# Fitting a minibinder to a Clostridium sporulation protein

A phenylalanine sits on a strand of our target, an aromatic ring in a site it shares with lysines, aspartates and small helical side chains. The target is the Stage 0 sporulation protein A homolog from Clostridium, possibly just one domain of it, and its partner is a 93-residue minibinder. Every structure and binding effect here is computed rather than measured.

Target sequence: MKKKILVVDDSSYMRMFLTKIIKKTDKYLVFDAPEKDYAIDVFNTVKPDIVTLDLDISENRWGGMEVLTEMIKINPETVVIIITASGDESIKEECMKLGAKNYIKKPVDTGVLLKTIEQYL

Starting binder: NEEEEEFSEEVKEVFEDEPYSYDEEDGIYEVELTLKDKNGNPIEVELFLKFQDGSLHAAAQAEDGDSYIYFKSSKGADFDKLLEKIKEAFSEQ

Structure prediction before any mutation:
Amino acid sequence: MKKKILVVDDSSYMRMFLTKIIKKTDKYLVFDAPEKDYAIDVFNTVKPDIVTLDLDISENRWGGMEVLTEMIKINPETVVIIITASGDESIKEECMKLGAKNYIKKPVDTGVLLKTIEQYL
Amino acid sequence: NEEEEEFSEEVKEVFEDEPYSYDEEDGIYEVELTLKDKNGNPIEVELFLKFQDGSLHAAAQAEDGDSYIYFKSSKGADFDKLLEKIKEAFSEQ
């Protein structure tokens, strides 16, 4: 069974971009979600091995942190990789304390993304 | 409870000839579907099923394709509607 990746970002461009990069490897099943409630529904239904998560998915920075906290609470083994334009060091530290495994600042380098995903599998 | 038992029975009935696994801890069925696309060629679809809060939740993705759907029933487990959505997304009819 292929490993499962869930892409959470409110930008349809970013969801399509990340999905295409990841699907091109032919190694993963890829799901996506544009907002918190949909993301949690998909997360509970497919139990992804990795989540890529944008912090600003509900027009505020805290929406992504709520998703992170909920996903780790549901399944502490889930690897959450933060991918976001927000670069504040205090926010990065808080995400890591909440259980995120990595933090990537946009714009996303394809090679860095794929290497980061493979690192946790 | 009785709804969860009915869900499990229906999964086994609806998908009786399809390979599946069940994650008892999370209540998730993973079903491997073989369907036919618009040209009659076989396609493999991974289907994930969960009954949660009185509703059927389902996610389906073709292993080789770009097609992906998510389905949530309004109340109860609506396998007829789920199958309709799967056929619309992955089959010729």

The binder meets the target mainly through its strands. Each trial alters the reference, meaning the best design so far. Changes are always in the binder, and target residues are labelled as such.

## 1. Positions 30 and 61

Glu30 rests on target Met1, while Gln61 hydrogen-bonds to the backbone of target Val30. Is p.Glu30Arg with p.Gln61Arg favourable for binding?

Result: No, it is predicted to be strongly unfavourable. No reliable binding arrangement emerges. Two long, positive side chains may suit this lysine-bearing surface poorly.

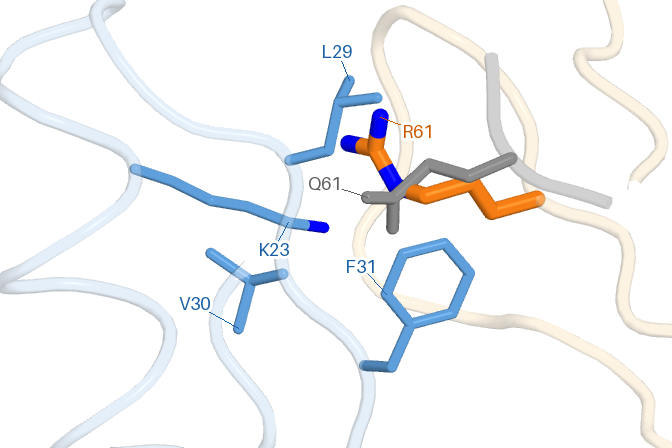
The p.Gln61Arg change, old side chain gray and new orange, beside target Lys23, Leu29, Val30 and Phe31 in blue. Throughout, dashed lines are the polar contacts of just the one model drawn; some don't hold up in repeat predictions, and the text doesn't count them.

## 2. Positions 52 and 70

Gln52 grazes target Asn44. Tyr70, on strand 5, lies against target Tyr38, Asp41, Val42 and Thr45, hydrogen-bonding to Thr45 and the Asp41 backbone. Does the variant with p.Gln52Leu and p.Tyr70Phe bind less well than the reference?

Result: Yes, less well, by prediction. Leu52 settles against target Asn44, and Phe70 keeps the packing but, lacking a hydroxyl, drops the hydrogen bonds. That loss may matter in this background.

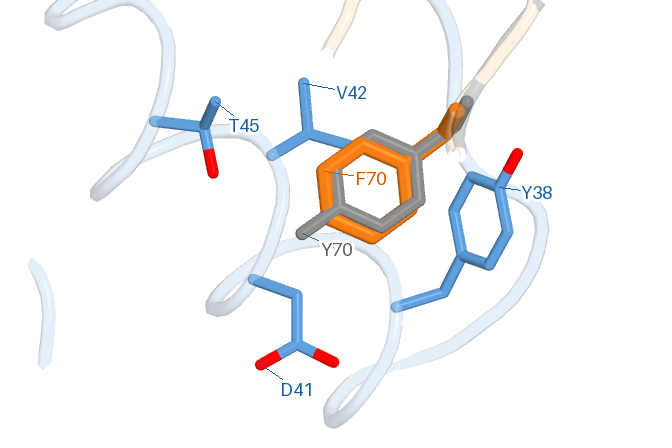
The p.Tyr70Phe change beside target Tyr38, Asp41, Val42 and Thr45.

## 3. Positions 18, 61 and 70

Loop residue Glu18 has no lasting contact, Gln61 holds the target's Val30 backbone, and Tyr70 bonds to its helix. With p.Glu18Lys, p.Gln61Glu and p.Tyr70Leu, does the binder retain less affinity?

Result: Yes, it is predicted to retain far less. Glu61 gains a salt bridge to target Lys23, but Leu70 reaches only target Tyr38 and Val42, and Lys72 loses its bridge to target Asp41. The losses along the helix may outweigh the gains.

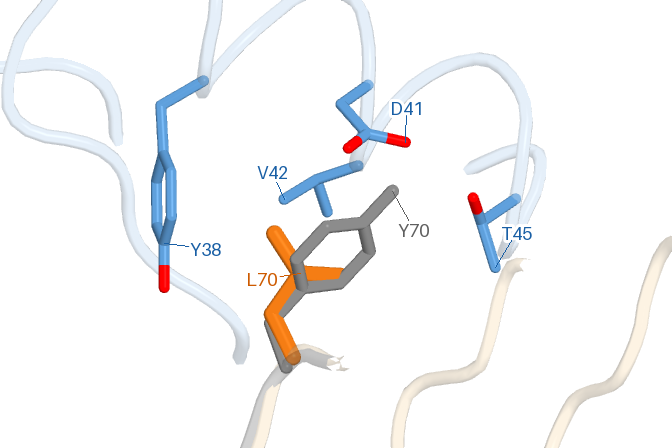
The p.Tyr70Leu change with target Tyr38, Asp41, Val42 and Thr45.

## 4. Positions 30 and 46

Glu30 and Glu46, on strands 2 and 3, touch target Met1, and Glu46 also meets target Leu29. With p.Glu30Arg and p.Glu46Lys, is binding tightened or loosened?

Result: Greatly loosened, by the look of the model. Arg30 sits near target Lys4, and Lys46 keeps only target Leu29. Repulsion is a plausible cause, since both changes turn a negative charge positive.

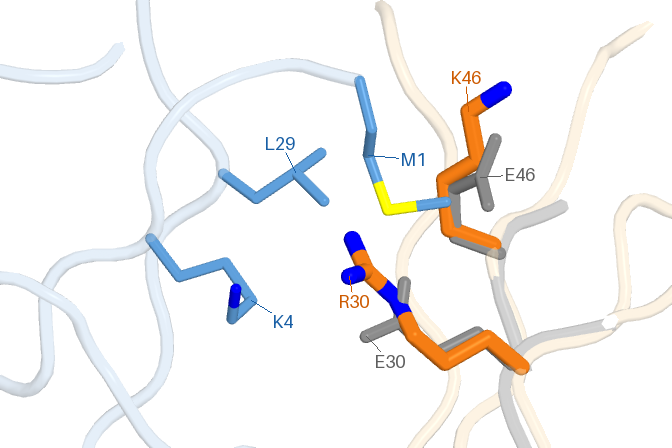
The p.Glu46Lys and p.Glu30Arg changes near target Met1, Lys4 and Leu29.

## 5. Positions 68, 70 and 93

Loop residue Tyr68 leans on target Phe31, Tyr70 bonds to the target helix, and terminal Gln93 has no steady partner. What is the expected effect of p.Tyr68Ser, p.Tyr70Leu and p.Gln93Asn?

Result: They are expected to diminish binding. Ser68 lets go of target Phe31, Leu70 lacks tyrosine's hydrogen bonds, and Lys72 again loses its salt bridge. Any of these could contribute.

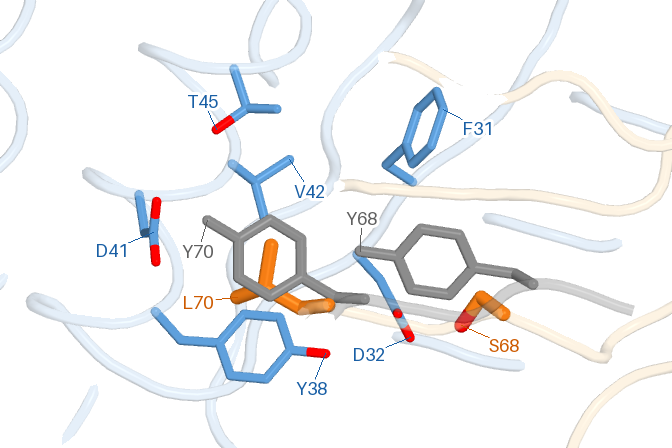
The p.Tyr70Leu and p.Tyr68Ser changes near target Phe31, Tyr38, Asp41 and Thr45.

## 6. Positions 28 and 48

Ile28 skims target Asn44, Thr45 and Lys47. Phe48, on strand 3, nestles among target Lys4, Leu29, Phe31 and Val46. Does binding get worse or better with p.Ile28Leu and p.Phe48Trp?

Result: Most likely far worse, the prediction says. The binder cannot be placed with confidence. Tryptophan may be too bulky here, although the leucine could share the blame.

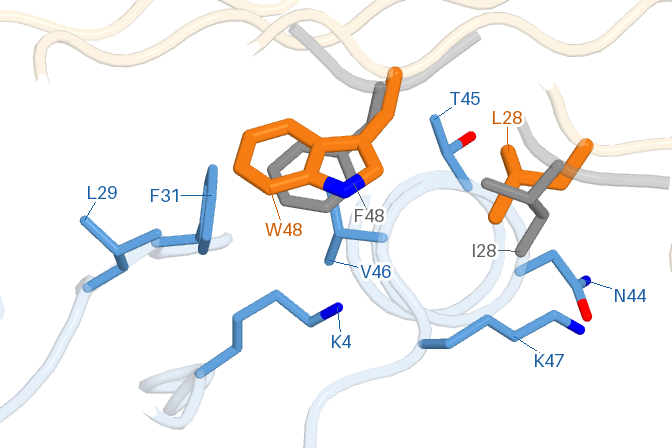
The p.Phe48Trp and p.Ile28Leu changes among target Lys4, Leu29, Phe31, Val46 and Lys47.

## 7. Positions 50, 66 and 68

Lys50, on strand 3, brushes target Asn44, loop residue Asp66 has no stable contact, and Tyr68 rests on target Phe31. Are p.Lys50Arg, p.Asp66Leu and p.Tyr68Ser favourable together?

Result: Yes, they are predicted to be favourable, and all three enter the reference. Arg50 lies along target Asn44 and Thr45, hydrogen-bonding to the latter. Leu66 meets target Lys20 and Lys23, whose long carbon stems can suit a nonpolar neighbour. These gains probably outweigh Ser68's lighter contact.

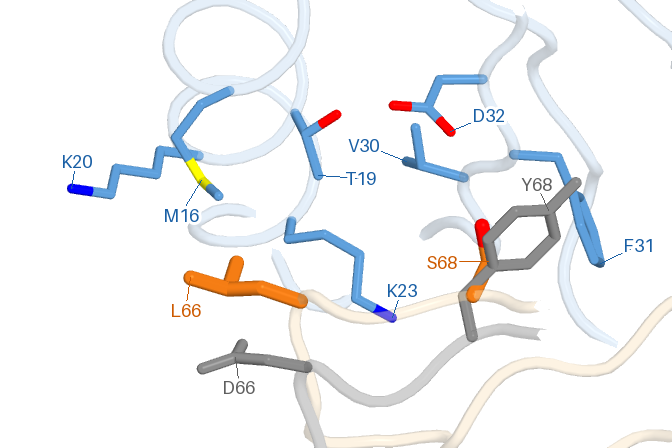
The p.Tyr68Ser and p.Asp66Leu changes near target Lys20, Lys23, Phe31 and Asp32.

## 8. Positions 28 and 50

Ile28 now presses on target Thr45 and Lys47, while Arg50 bonds to that threonine. Does the variant with p.Ile28Leu and p.Arg50Pro bind less well?

Result: Yes, far less well, as computed. No dependable complex appears. Proline removes arginine's hydrogen bond and may distort the strand, but p.Ile28Leu also featured in trial 6 and remains a suspect.

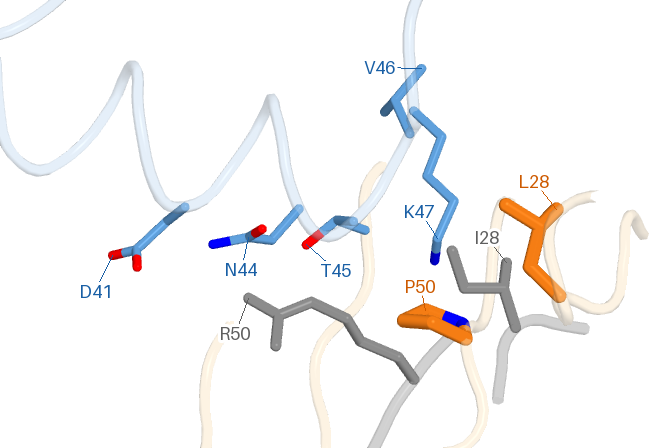
The p.Arg50Pro and p.Ile28Leu changes beside target Asn44, Thr45 and Lys47.

## 9. Positions 61, 66 and 68

Gln61, on strand 4, touches target Lys23 and Leu29 through Phe31. Leu66 covers target Lys20 and Lys23, and Ser68 grazes the target strand. With p.Gln61Tyr, p.Leu66Glu and p.Ser68Leu, is less affinity retained?

Result: Yes, predicted affinity is much lower. Leu68 reaches target Val30 and Phe31, but Glu66 hardly engages, and Tyr61 shifts toward target Met1, losing the backbone hydrogen bond. Phe48 loses contacts too, suggesting a disturbed fit.

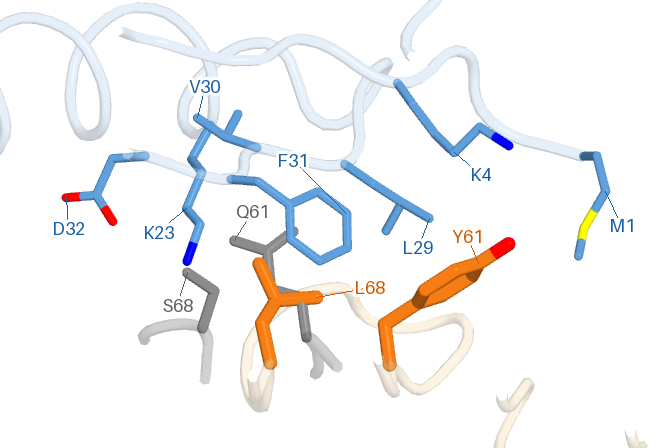
The p.Gln61Tyr and p.Ser68Leu changes near target Met1, Leu29, Val30 and Phe31.

## 10. Positions 66, 70 and 81

Leu66 lies on the target lysines, Tyr70 still bonds to target Asp41 and Thr45, and Lys81, on helix 2, has no steady partner. Do p.Leu66Asp, p.Tyr70Leu and p.Lys81Glu tighten or loosen binding?

Result: They appear to loosen it in the model. Asp66 gives up the packing and Leu70 the hydrogen bonds. A new bridge from Arg50 to target Asp41 apparently cannot compensate.

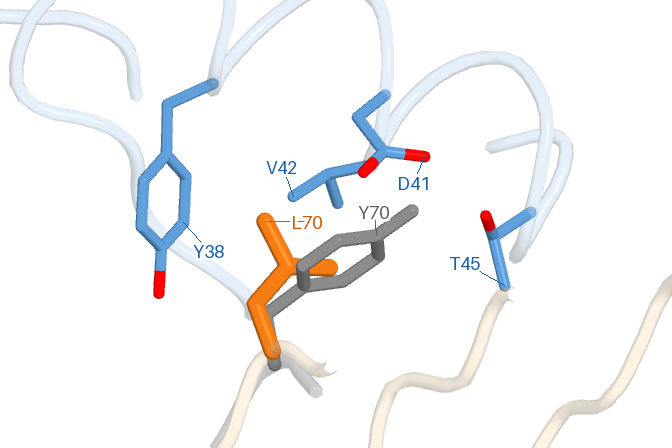
The p.Tyr70Leu change against target Tyr38, Asp41, Val42 and Thr45.

## 11. Positions 48 and 61

Phe48 and Gln61 both touch target Leu29 and Phe31. What effect is expected from p.Phe48Gln with p.Gln61Tyr?

Result: Binding is expected to diminish sharply. There is no trustworthy arrangement to inspect. Losing a ring from this nonpolar patch, crowding position 61, or both could be responsible.

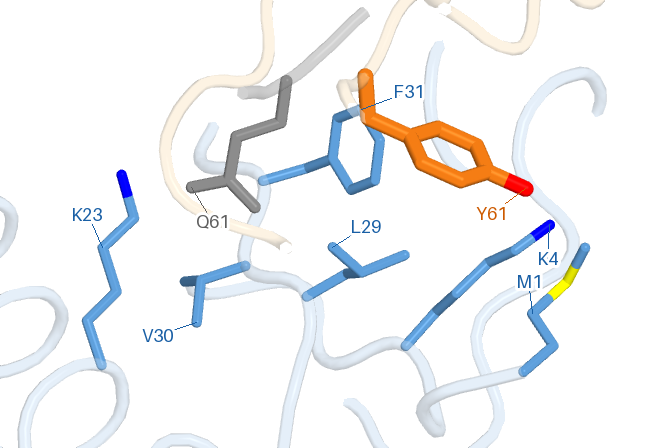
The p.Gln61Tyr change near target Lys23, Leu29, Val30 and Phe31.

## 12. Positions 57 and 61

On strand 4, His57 only brushes target Asp41 and Thr45, while Gln61 touches target Lys23 and bonds to the target's Val30 backbone. Is binding worse or better with p.His57Val and p.Gln61Glu?

Result: Most likely better, by prediction, and both changes join the reference. Val57 contacts target Asp41, which also gains a salt bridge from Arg50, and Glu61 bridges to target Lys23. Charge pairing plausibly helps, though Glu61 did not rescue trial 3. Meanwhile, Tyr70 loses its hydrogen bond to target Thr45.

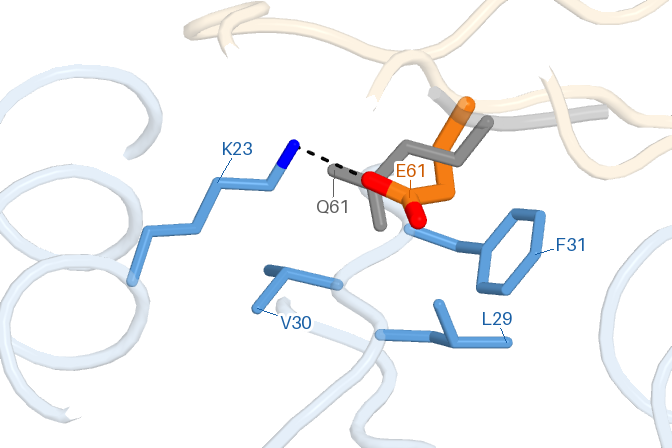
The p.Gln61Glu change beside target Lys23, Leu29, Val30 and Phe31.

## 13. Positions 70 and 84

Tyr70 now touches target Tyr38, Asp41 and Val42, hydrogen-bonding to the aspartate. Glu84, on helix 2, makes no lasting contact. Is p.Tyr70Leu with p.Glu84Asp favourable?

Result: Yes, the prediction is favourable, and the reference takes both. Leu70 keeps the packing, and its backbone hydrogen-bonds to target Tyr38. Asp84 stays unengaged. Leucine featured in three earlier losses, so context seems to matter: with the bond to target Thr45 already gone, tyrosine may be easier to replace.

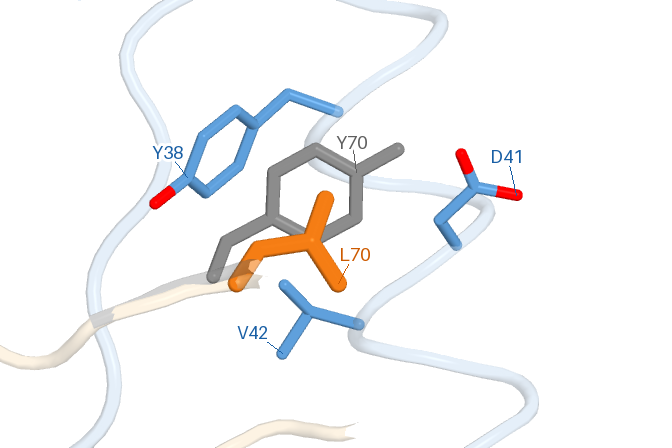
The p.Tyr70Leu change beside target Tyr38, Asp41 and Val42.

## 14. Positions 22, 46 and 63

Tyr22, on strand 1, has no steady target contact, Glu46 touches target Leu29, and loop residue Glu63 sits near the like-charged target Asp26. Does the variant with p.Tyr22Lys, p.Glu46Phe and p.Glu63Asp bind less well?

Result: Yes, modelled binding is weaker. Phe46 still meets target Leu29, and Asp63 grazes target Lys23. Binder Asp26 and Ile28 slip off target Lys47 and Thr45, respectively, which may contribute.

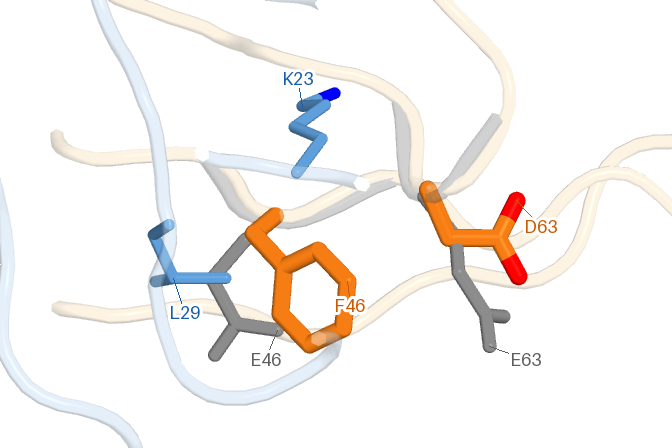
The p.Glu46Phe and p.Glu63Asp changes near target Lys23 and Leu29.

## 15. Positions 46 and 83

Glu46 rests on target Leu29, while Leu83, on helix 2, has no regular target partner. Does the binder retain less affinity with p.Glu46Phe and p.Leu83Met?

Result: No, predicted affinity is about the same. Phe46 keeps that contact, Met83 adds none, and Glu63 gains a backbone hydrogen bond to target Lys23. The ring seems to offer little over glutamate.

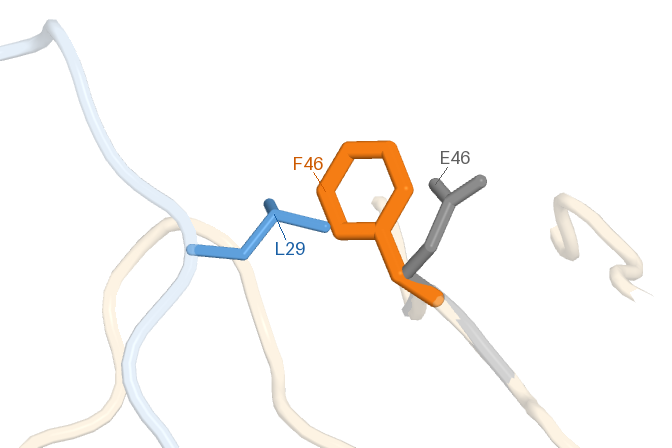
The p.Glu46Phe change beside target Leu29.

## 16. Positions 46 and 63

Glu46 again starts on target Leu29, and Glu63 near target Asp26. With just p.Glu46Phe and p.Glu63Asp, is binding tightened or loosened?

Result: Seemingly neither, in the model, so the reference stands. Both residues make the contacts seen in trial 14, which points to p.Tyr22Lys as the liability there. Position 22 has no direct contacts to explain why.

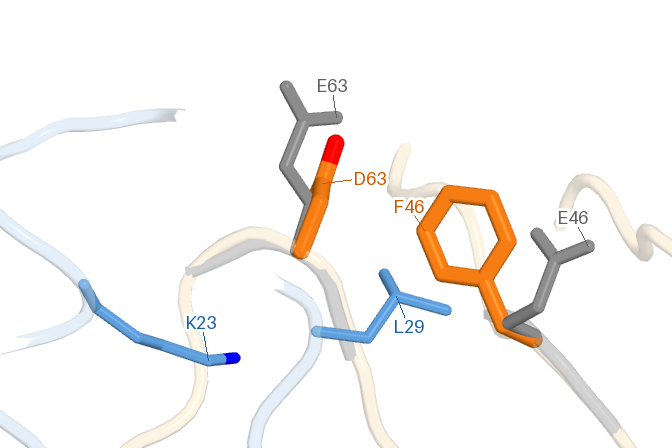
The p.Glu46Phe and p.Glu63Asp changes with target Lys23 and Leu29.

## 17. Positions 12, 52 and 65

Lys12 and Gln52 lack steady target contacts, while the backbone of loop residue Gly65 hydrogen-bonds to target Lys23. What should we expect from p.Lys12Glu, p.Gln52Lys and p.Gly65Ser?

Result: They are expected to diminish binding greatly, and no convincing complex forms. Glycine may permit a loop shape that serine resists, though that change is not tested alone.

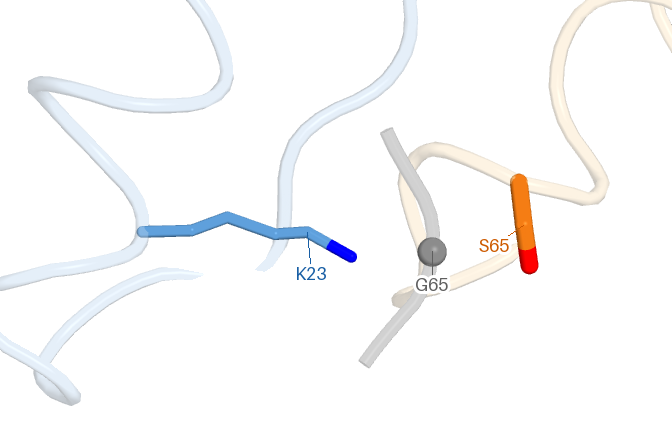
The p.Gly65Ser change, overlaid on the reference's pose, beside target Lys23.

## What this target wants

The best design comes from trial 13. It carries p.Lys50Arg, p.His57Val, p.Gln61Glu, p.Asp66Leu, p.Tyr68Ser, p.Tyr70Leu and p.Glu84Asp, and is predicted to bind far better than the start, with a confidently modelled interface.

Final binder: NEEEEEFSEEVKEVFEDEPYSYDEEDGIYEVELTLKDKNGNPIEVELFLRFQDGSLVAAAEAEDGLSSILFKSSKGADFDKLLDKIKEAFSEQ

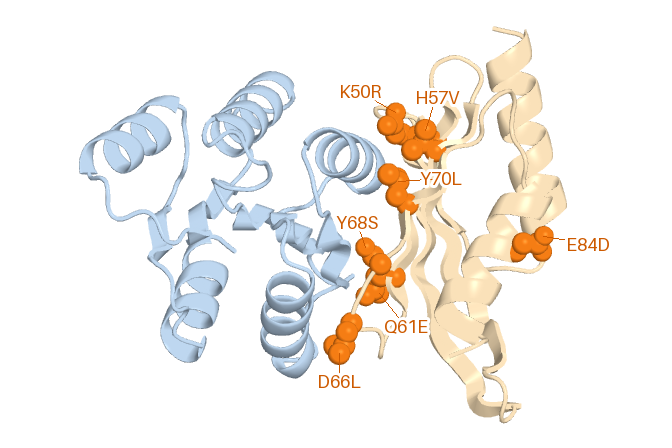
The final complex, target pale blue and binder pale orange, with side chains that differ from the start as orange spheres.

The predictions favour a nonpolar centre, with Phe48 on target Leu29 and Phe31, and Ala59 alongside. On one flank, they favour Glu61 pairing with target Lys23, which also bonds to the backbones of Ala62 and Gly65, while nonpolar Leu66 covers target Lys20. Small, polar Ser68 hydrogen-bonds to target Asp32.

On the other flank, they favour Ile28 and a hydrogen-bonding Arg50 at target Thr45, with positive Lys72 at target Asp41. Position 70 packs against target Tyr38 and Val42, as tyrosine in the earlier designs and leucine once its surroundings have changed. These changes arrive in groups, so none earns sole credit.

The predictions disfavour combinations that put positive charge near target Lys4, proline at 50, tyrosine or arginine at 61, or an acid at 66. They also argue for leaving Ile28, Phe48 and Gly65 alone, along with Tyr22, even though it makes no steady contact with the target.